# Mutations in a minibinder against methylated-DNA--[protein]-cysteine S-methyltransferase

The target is methylated-DNA--[protein]-cysteine S-methyltransferase from Acidithiobacillaceae.

Target sequence: MDSSLGFSAPVPGIVSRWRYSVASIGTLTLEFCDAALIGLSPVFGQVEELPDLPADHPVAQALVAYAAGDFEAYERCRRRLLLRVLGTPFQQQVCRALQEIPLGQIRSYGELASRLQNTPRAVGQACRRNPIAILIPCHRVLAKDGLGGYAGEREGAALSYKKLLLQHEGVWHGQA

Starting binder sequence: QESKEEMIANLTSESIAEMEEFIRRYPKSPKGEEYFEILFDHYLKTGDYVKAMELLQKYMALLAQ

The predicted pose of the binder on its target:
Amino acid sequence: MDSSLGFSAPVPGIVSRWRYSVASIGTLTLEFCDAALIGLSPVFGQVEELPDLPADHPVAQALVAYAAGDFEAYERCRRRLLLRVLGTPFQQQVCRALQEIPLGQIRSYGELASRLQNTPRAVGQACRRNPIAILIPCHRVLAKDGLGGYAGEREGAALSYKKLLLQHEGVWHGQA
Amino acid sequence: QESKEEMIANLTSESIAEMEEFIRRYPKSPKGEEYFEILFDHYLKTGDYVKAMELLQKYMALLAQ
């Protein structure tokens, strides 16, 4: 079965943008096409003026459960969400593989690359382009040490956020 | 590296406030970056993800100026 929703046809629905804040995981920007979530991104600076997503929305409920550490509830909510990855077939392939990584576990880019018969560099690029943070768990794939510097770069903030998510999931980041 | 661990071990409410003020004034400096890392890691280790996120958001806003 081939998904044509990733790139082949114009999206016919109404695109809307929202924000939602959960203190322990920050403010997130959300983008929907009709009912499908197509974007979820942490905000690491000035917050765009967007309407707040209603608290009873299924995505908000999943995020609240995640932030509370109620991971059983989170996984139930997450599996019922309608997610749509807009991107190339390879982007979609990587995002599907990411969704298979259980909470509390990590993978390397090399492991994913071997599984997807591609290079770690290509997988890393796809992970950095993941449009739906948290719910598609790119944070569970550890980067090779491409250190440029800490904080002061958007990639620096992404690394700090990744560390927070992993710590929250009970995965101690060290060389383990 | 050991210096970071020593600073983390000796954190007080007063030293945290001093480091936060330094970050506010000199966010792009190497010391400002170091203080951010120390405080962020401290909040993660103590489980205070609210303060960790607040620090991250403030720091990134300062860097964007």
């Amino acid at each position: 079965m081939d998904s044509s929703l990733g790139f082949s046809a114009p999206v016919p629905g109404i695109v809307s943008r929202w924000r939602y804040s959960v203190a322990s995981i920050g403010t997130l920007t959300l983008e929907f096409c009709d009912a499908a979530l197509i974007g979820l991104s942490p905000v690491f600076g000035q917050v765009e003026e967007l309407p707040d997503l209603p608290a009873d929305h299924p995505v908000a409920q999943a995020l609240v459960a995640y932030a509370a550490g109620d991971f059983e509830a989170y996984e139930r909510c997450r599996r019922r969400l309608l997610l749509r990855v807009l991107g190339t077939p390879f982007q979609q392939q990587v995002c599907r593989a990411l969704q298979e990584i259980p909470l509390g576990q990590i993978r390397s880019y090399g492991e994913l690359a071997s599984r997807l018969q591609n290079t770690p560099r290509a997988v890393g690029q796809a992970c950095r382009r993941n449009p739906i943070a948290i719910l598609i768990p790119c944070h569970r794939v550890l980067a090779k040490d491409g250190l440029g510097g800490y904080a002061g770069e958007r990639e620096g903030a992404a690394l700090s956020y990744k560390k927070l998510l992993l710590q929250h999931e009970g995965v101690w980041h060290g060389q383990a | 590296q050991e210096s970071k661990e020593e600073m983390i071990a000796n954190l007080t409410s007063e030293s945290i406030a001093e480091m936060e003020e330094f970050i506010r004034r000199y966010p792009k400096s190497p010391k400002g970056e170091e203080y951010f890392e120390i405080l962020f890691d401290h909040y993660l280790k103590t489980g205070d993800y609210v303060k960790a996120m607040e620090l991250l958001q403030k720091y990134m806003a300062l860097l964007a100026q």

All structures and all changes in binding described here are computational predictions, unconfirmed by measurement.

## Trial 1: p.Glu33Gln, p.Glu37Asp and p.Leu56Gln

In the starting binder, Glu33 and Glu37 of helix 3 make no lasting contact with the target, while Leu56 of helix 4 rests against target Phe44, Ala157 and Ser160. With the three mutations, computed binding goes down sharply, and the starting design remains the running best. The variant cannot be placed reliably on the target. A polar amide probably suits the nonpolar Phe44 and Ala157 surface poorly, although p.Leu56Gln is not tested alone.

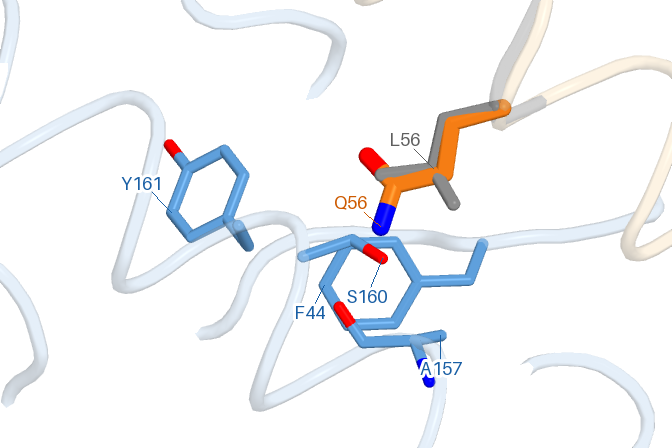
Binder p.Leu56Gln overlaid on the earlier pose, with the old side chain gray, the new one orange, and target Phe44, Ala157, Ser160 and Tyr161 blue. Only one of the repeated predictions is pictured each time, with dashes for its possible hydrogen bonds; the text goes by what most predictions agree on, which may be fewer bonds.

## Trial 2: p.Gln57Asn and p.Ala61Ile

On binder helix 4, Gln57 only grazes target Val43, Phe44 and Gly45, and Ala61 has no steady partner. Predicted affinity rises, making this variant the running best. The shorter Asn57 hydrogen bonds to the backbone of target Gly45, and the larger Ile61 packs against the same residue. Glycine leaves its backbone accessible, so either contact could account for the gain.

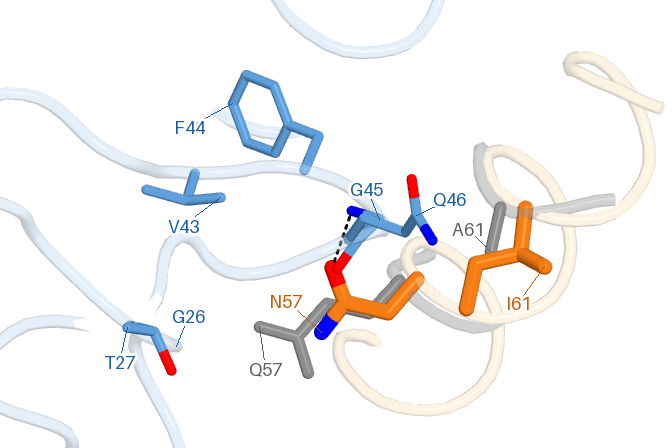
Binder p.Gln57Asn and p.Ala61Ile beside target Val43, Phe44, Gly45 and Gln46.

## Trial 3: p.Glu37His, p.Gly47Arg and p.Tyr49Phe

Binder Glu37 and the loop residue Gly47 lack stable target contacts. Binder Tyr49 lies against target Ser24, Leu164, Gln167 and His168, and hydrogen bonds to the His168 backbone. The set is predicted to improve binding, and all three mutations are carried forward.

Phe49 gives up that hydrogen bond but keeps the packing, suggesting that the ring matters more than the hydroxyl. Arg47 bonds to the backbone of target Gln167, and the backbone of binder Leu44 also gains a hydrogen bond to Gln167. His37 merely brushes target Glu155 and Ser160. The bonds around Gln167 are a plausible source of the gain, but no mutation is isolated.

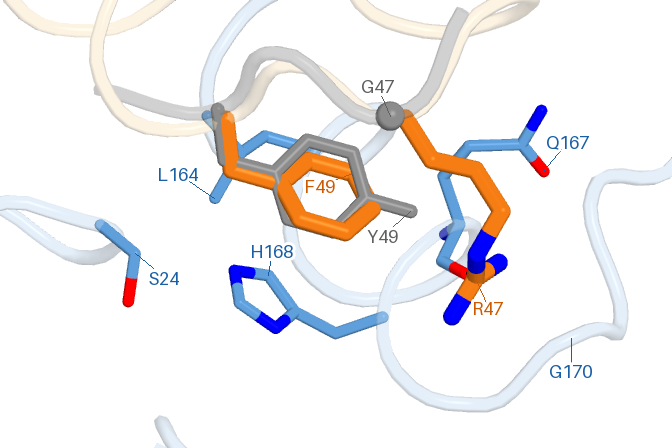
Binder p.Tyr49Phe and p.Gly47Arg with target Ser24, Leu164, Gln167 and His168.

## Trial 4: p.Phe49Leu and p.Asn57Gln

Binder Phe49 sits among target Ser24, Leu164, Gln167 and His168, while binder Asn57 bonds to the target Gly45 backbone. Predicted affinity falls, so neither mutation is kept. Leu49 no longer reaches target Gln167, and binder Arg47 loses its bond there. Gln57 bonds to the target Val43 backbone instead and packs against target Phe44. A looser hold on Gln167 may explain the decline, though the relocated amide could contribute.

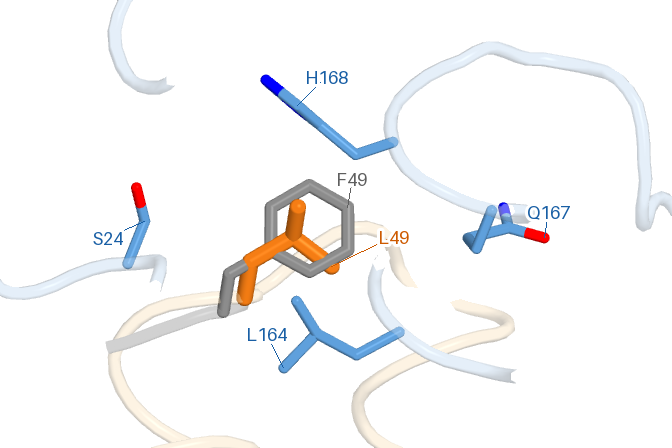
Binder p.Phe49Leu among target Ser24, Leu164, Gln167 and His168.

## Trial 5: p.Phe36Tyr and p.Lys45Ala

On binder helix 3, Phe36 and Lys45 make glancing contact with target Ser160 and Gln167, respectively. Computed binding is essentially unchanged, and the running best stands. The Tyr36 hydroxyl allows a hydrogen bond to Ser160, while Ala45 still skims Gln167. A bond at the edge of an interface may gain little because it replaces bonds to water.

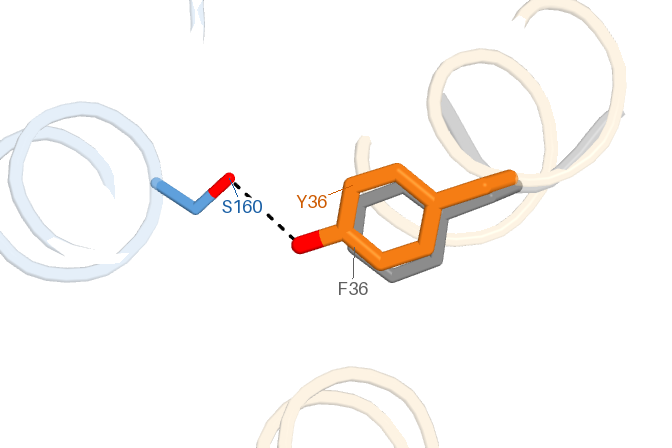
Binder p.Phe36Tyr next to target Ser160.

## Trial 6: p.His37Thr and p.Ile61Leu

Binder His37 lightly touches target Glu155 and Ser160, and binder Ile61 covers target Gly45. Predicted affinity holds about level, and the pair is not adopted. Thr37 grazes target Lys163, Leu61 lies against target Gly45 and Gln46, and binder Lys45 now meets target Trp172. The two similarly sized aliphatic side chains seem to serve equally at position 61.

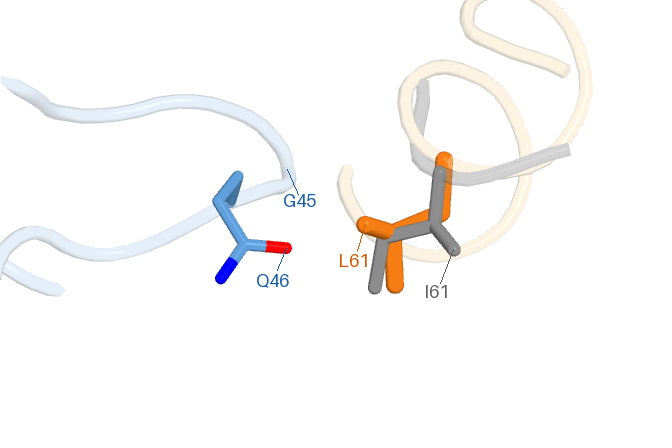
Binder p.Ile61Leu beside target Gly45 and Gln46.

## Trial 7: p.Glu5Arg, p.Leu44Phe and p.Phe49Met

Glu5 of binder helix 1 just reaches target Ala176. Binder Leu44 packs against target Lys163, Leu164 and Gln167, and binder Phe49 against target Ser24, Leu164, Gln167 and His168. These mutations are expected to hurt binding badly and are discarded.

Arg5 has no steady contact, the binder's new Phe44 keeps the leucine's partners, and Met49 loses target Gln167. Elsewhere, binder Asp41 loses its salt bridge to target Lys163, and binder Met53 its contact with target Gly26. Binder Arg47 trades its hydrogen bond to Gln167 for packing, and binder Ala52 meets target Leu164. Extra bulk at position 44 and a missing ring at 49 may together shift how the helices sit.

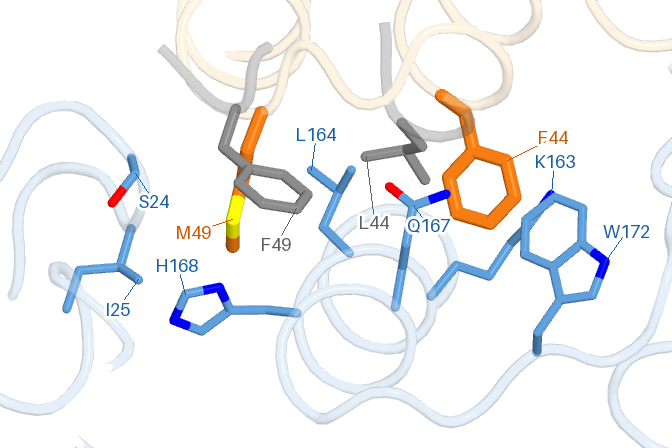
Binder p.Phe49Met and p.Leu44Phe with target Ser24, Lys163, Leu164, Gln167 and His168.

## Trial 8: p.Ser3Thr and p.Glu5Ala

Near the binder's N terminus, Ser3 has no regular partner and Glu5 only brushes target Ala176. Computed binding stays much the same, leaving the running best in place. Neither Thr3 nor Ala5 engages the target, so this end of the binder appears to contribute little in this design.

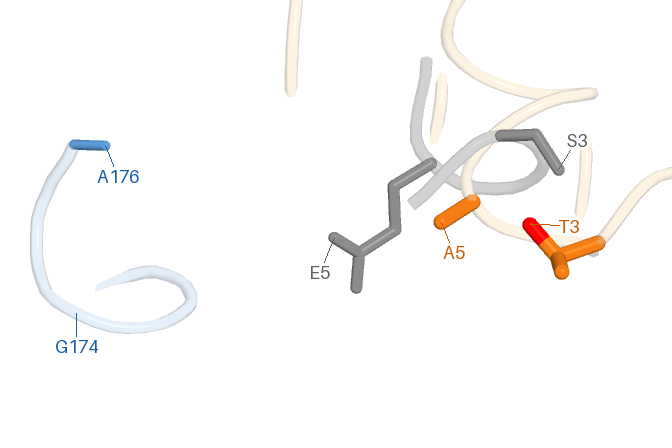
Binder p.Glu5Ala and p.Ser3Thr with target Gly174 and Ala176.

## Trial 9: p.Leu44Phe and p.Asn57Asp

Binder Leu44 fits against target Lys163, Leu164 and Gln167, and binder Asn57 bonds to the target Gly45 backbone. Predicted affinity falls steeply, and the variant is dropped. No dependable bound structure emerges. Phenylalanine may crowd the leucine's site, while an aspartate side chain adds charge and cannot donate a hydrogen bond as asparagine can. Both variants containing p.Leu44Phe fare poorly, but neither isolates it.

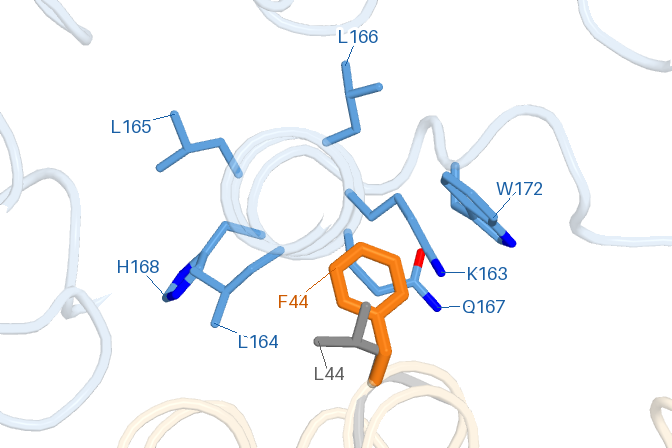
Binder p.Leu44Phe overlaid on the earlier pose, near target Lys163, Leu164, Gln167 and Trp172.

## Trial 10: p.Glu2Leu and p.His37Asn

Binder Glu2 makes no persistent contact, and binder His37 skims target Glu155 and Ser160. The pair is predicted to leave binding about where it is and is not retained. Neither new residue holds on to the target, although binder Lys45 again packs against target Trp172. Both positions seem tolerant, probably because they lie outside the main interface.

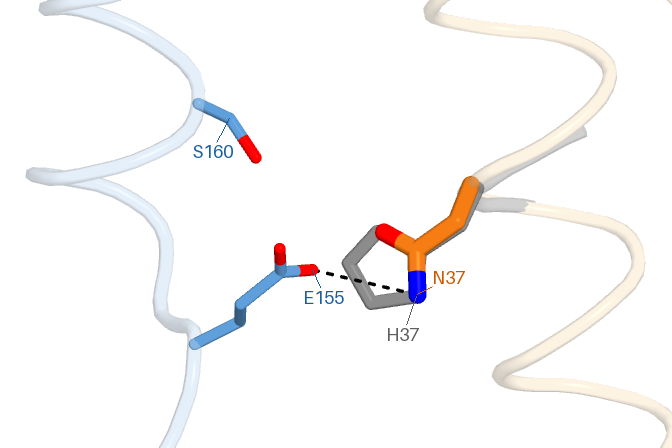
Binder p.His37Asn with target Glu155 and Ser160.

## Trial 11: p.Leu44Lys and p.Met60Gln

Binder Leu44 contacts target Lys163, Leu164 and Gln167, while binder Met60 covers target Phe44 and Ala157. Computed binding goes far down, so the running best is unchanged. The variant's position on the target is too uncertain to assign contacts. Both mutations put polar groups where nonpolar side chains pack, and lysine would also bring a positive charge near target Lys163. Either could be responsible.

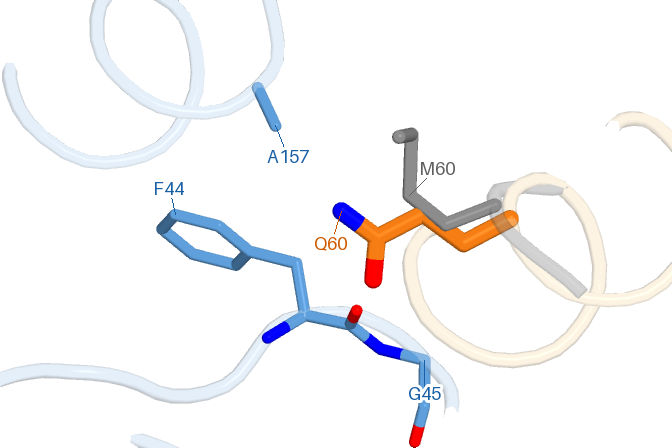
Binder p.Met60Gln overlaid on the earlier pose, beside target Phe44, Gly45 and Ala157.

## Trial 12: p.Phe36Leu and p.Met60Arg

Binder Phe36 has only slight contact with target Ser160, whereas binder Met60 rests on target Phe44 and Ala157. The mutations are predicted to impair binding severely and are set aside. Again there is no trustworthy bound arrangement. A charged arginine on this nonpolar patch is the likelier cause, although losing the Phe36 ring could also disturb the binder's own fold.

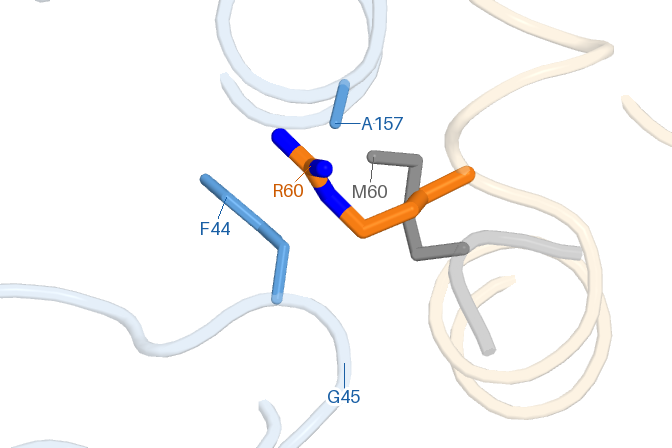
Binder p.Met60Arg with target Phe44, Gly45 and Ala157.

## Trial 13: p.His37Asn and p.Asn57Arg

Binder His37 grazes target Glu155 and Ser160, and binder Asn57 hydrogen bonds to the target Gly45 backbone. Here predicted affinity falls, and the running best is retained. Asn37 has no steady partner, and Arg57 only brushes target Phe44, Gly45 and Val47. Since p.His37Asn also appears in the neutral trial 10, the loss probably comes from the long, flexible arginine giving up the backbone bond without a firm replacement.

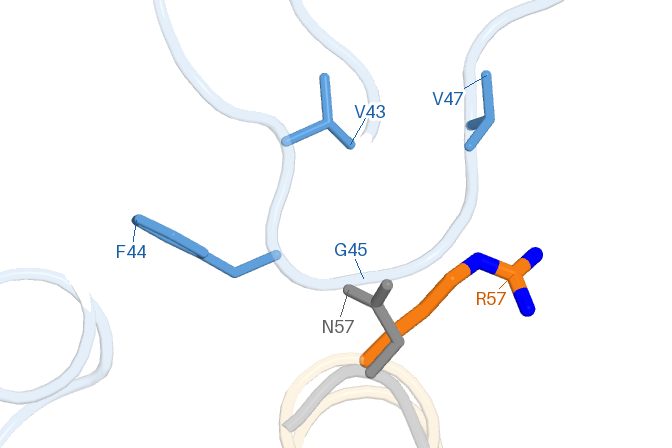
Binder p.Asn57Arg near target Val43, Phe44, Gly45 and Val47.

## Trial 14: p.Leu39Ala and p.Lys45Ala

In binder helix 3, Leu39 has no stable target contact and Lys45 lightly touches target Gln167. Computed binding goes up, and this variant becomes the running best. Ala39 remains out of contact, but Ala45 packs against target Trp172. Binder helix 1 also joins in: Lys4 rests on target Ala176, while Glu5 hydrogen bonds to target Gln167 and lies against Trp172.

Smaller side chains may let helix 1 and the target's C-terminal tail settle together. However, p.Lys45Ala brings no gain alongside p.Phe36Tyr in trial 5, so the effect may depend on p.Leu39Ala or on the combination.

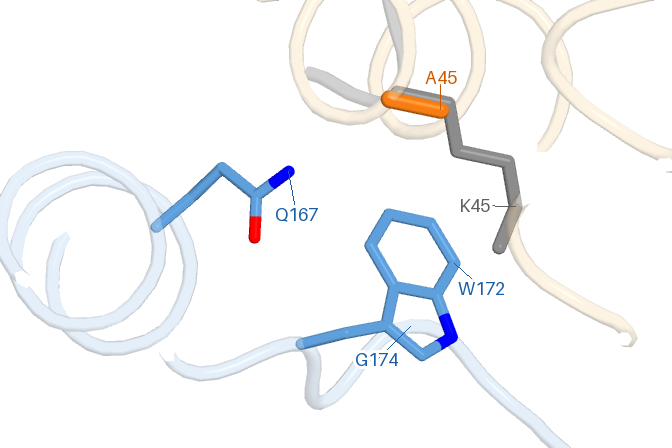
Binder p.Lys45Ala with target Gln167, Trp172 and Gly174.

## Trial 15: p.His37Tyr and p.Asn57Tyr

Binder His37 now skims only target Ser160, and binder Asn57 still bonds to the target Gly45 backbone. Predicted affinity hardly moves, so neither mutation is carried forward. Tyr37 grazes target Gly156, Ser160 and Lys163, while Tyr57 packs against target Gly26 and bonds to the target Thr27 backbone. Binder Asp41 switches a hydrogen bond from target Gln175 to His173, and binder Lys4 and Ile61 lose their packing on target Ala176 and Gly45, respectively. The gains and losses plausibly cancel.

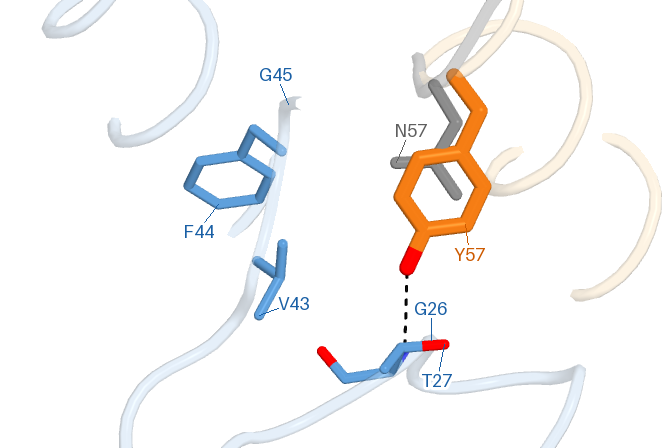
Binder p.Asn57Tyr among target Gly26, Thr27, Phe44 and Gly45.

## Trial 16: p.Asp41Ser, p.Ala45Gly and p.Ala52Phe

Binder Asp41 forms a salt bridge with target Lys163, packs against target Trp172 and bonds to the target Gln175 backbone. Binder Ala45 also meets Trp172, and binder Ala52 just reaches target Leu164. The set is expected to hurt binding greatly and is rejected. The complex cannot be modelled with confidence, leaving several possible causes: serine cannot form the salt bridge, glycine tends to destabilize helices, and phenylalanine may be too large beside Leu164.

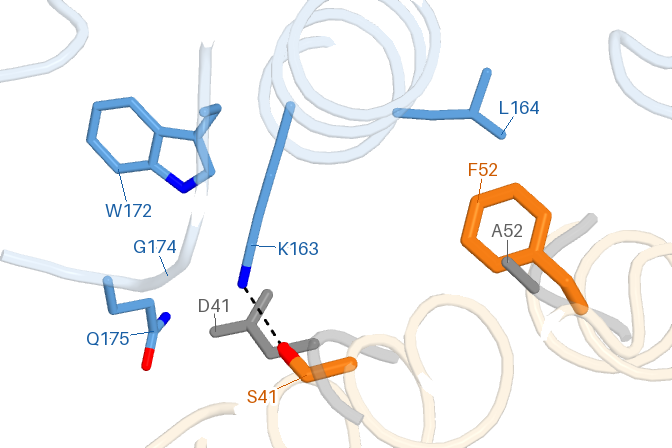
Binder p.Asp41Ser and p.Ala52Phe with target Lys163, Leu164, Trp172 and Gln175.

## The resulting design

The overall best is the variant from trial 14, which carries p.Glu37His, p.Leu39Ala, p.Lys45Ala, p.Gly47Arg, p.Tyr49Phe, p.Gln57Asn and p.Ala61Ile. Its computed binding is far above that of the starting design, and its interface is predicted with confidence.

Final binder sequence: QESKEEMIANLTSESIAEMEEFIRRYPKSPKGEEYFHIAFDHYLATRDFVKAMELLNKYMILLAQ

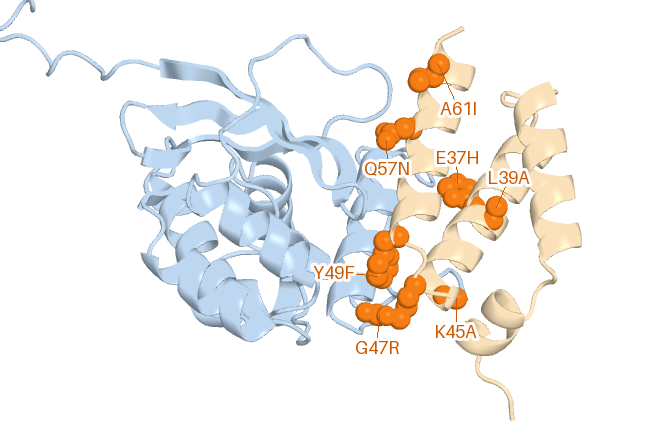
The whole final complex, with the target pale blue, the binder pale orange and the side chains that differ from the start as orange spheres.

## What this target wants from a binder

The predictions favor a nonpolar face on binder helices 3 and 4. Binder Phe40, Leu44, Phe49, Val50 and Met53 cover the target helix around Leu164 and the neighboring stretch from Ala23 to Gly26, although positions 40, 50 and 53 are never varied. Leucine appears preferred at 44 and an aromatic ring at 49. Binder Leu56 and Met60 supply hydrophobic cover for target Phe44 and Ala157.

Around this core, the favored design pairs binder Asp41 with target Lys163, binder Arg47 with the target Gln167 backbone, and binder Asn57 with the target Gly45 backbone. Tyrosine, which finds another backbone partner, seems tolerated at 57, and isoleucine or leucine suits 61. Alanines at binder positions 39 and 45 together accompany closer contact with the target's tail around Trp172, while positions 2, 3 and 37 appear permissive.

The predictions disfavor variants with polar or charged residues at binder positions 56 and 60, phenylalanine or lysine at 44, leucine or methionine at 49, or glutamine, aspartate or arginine at 57. They also disfavor removing the acid at 41 together with glycine at 45 and bulk at 52. Because every trial combines mutations, each single-position preference remains an inference.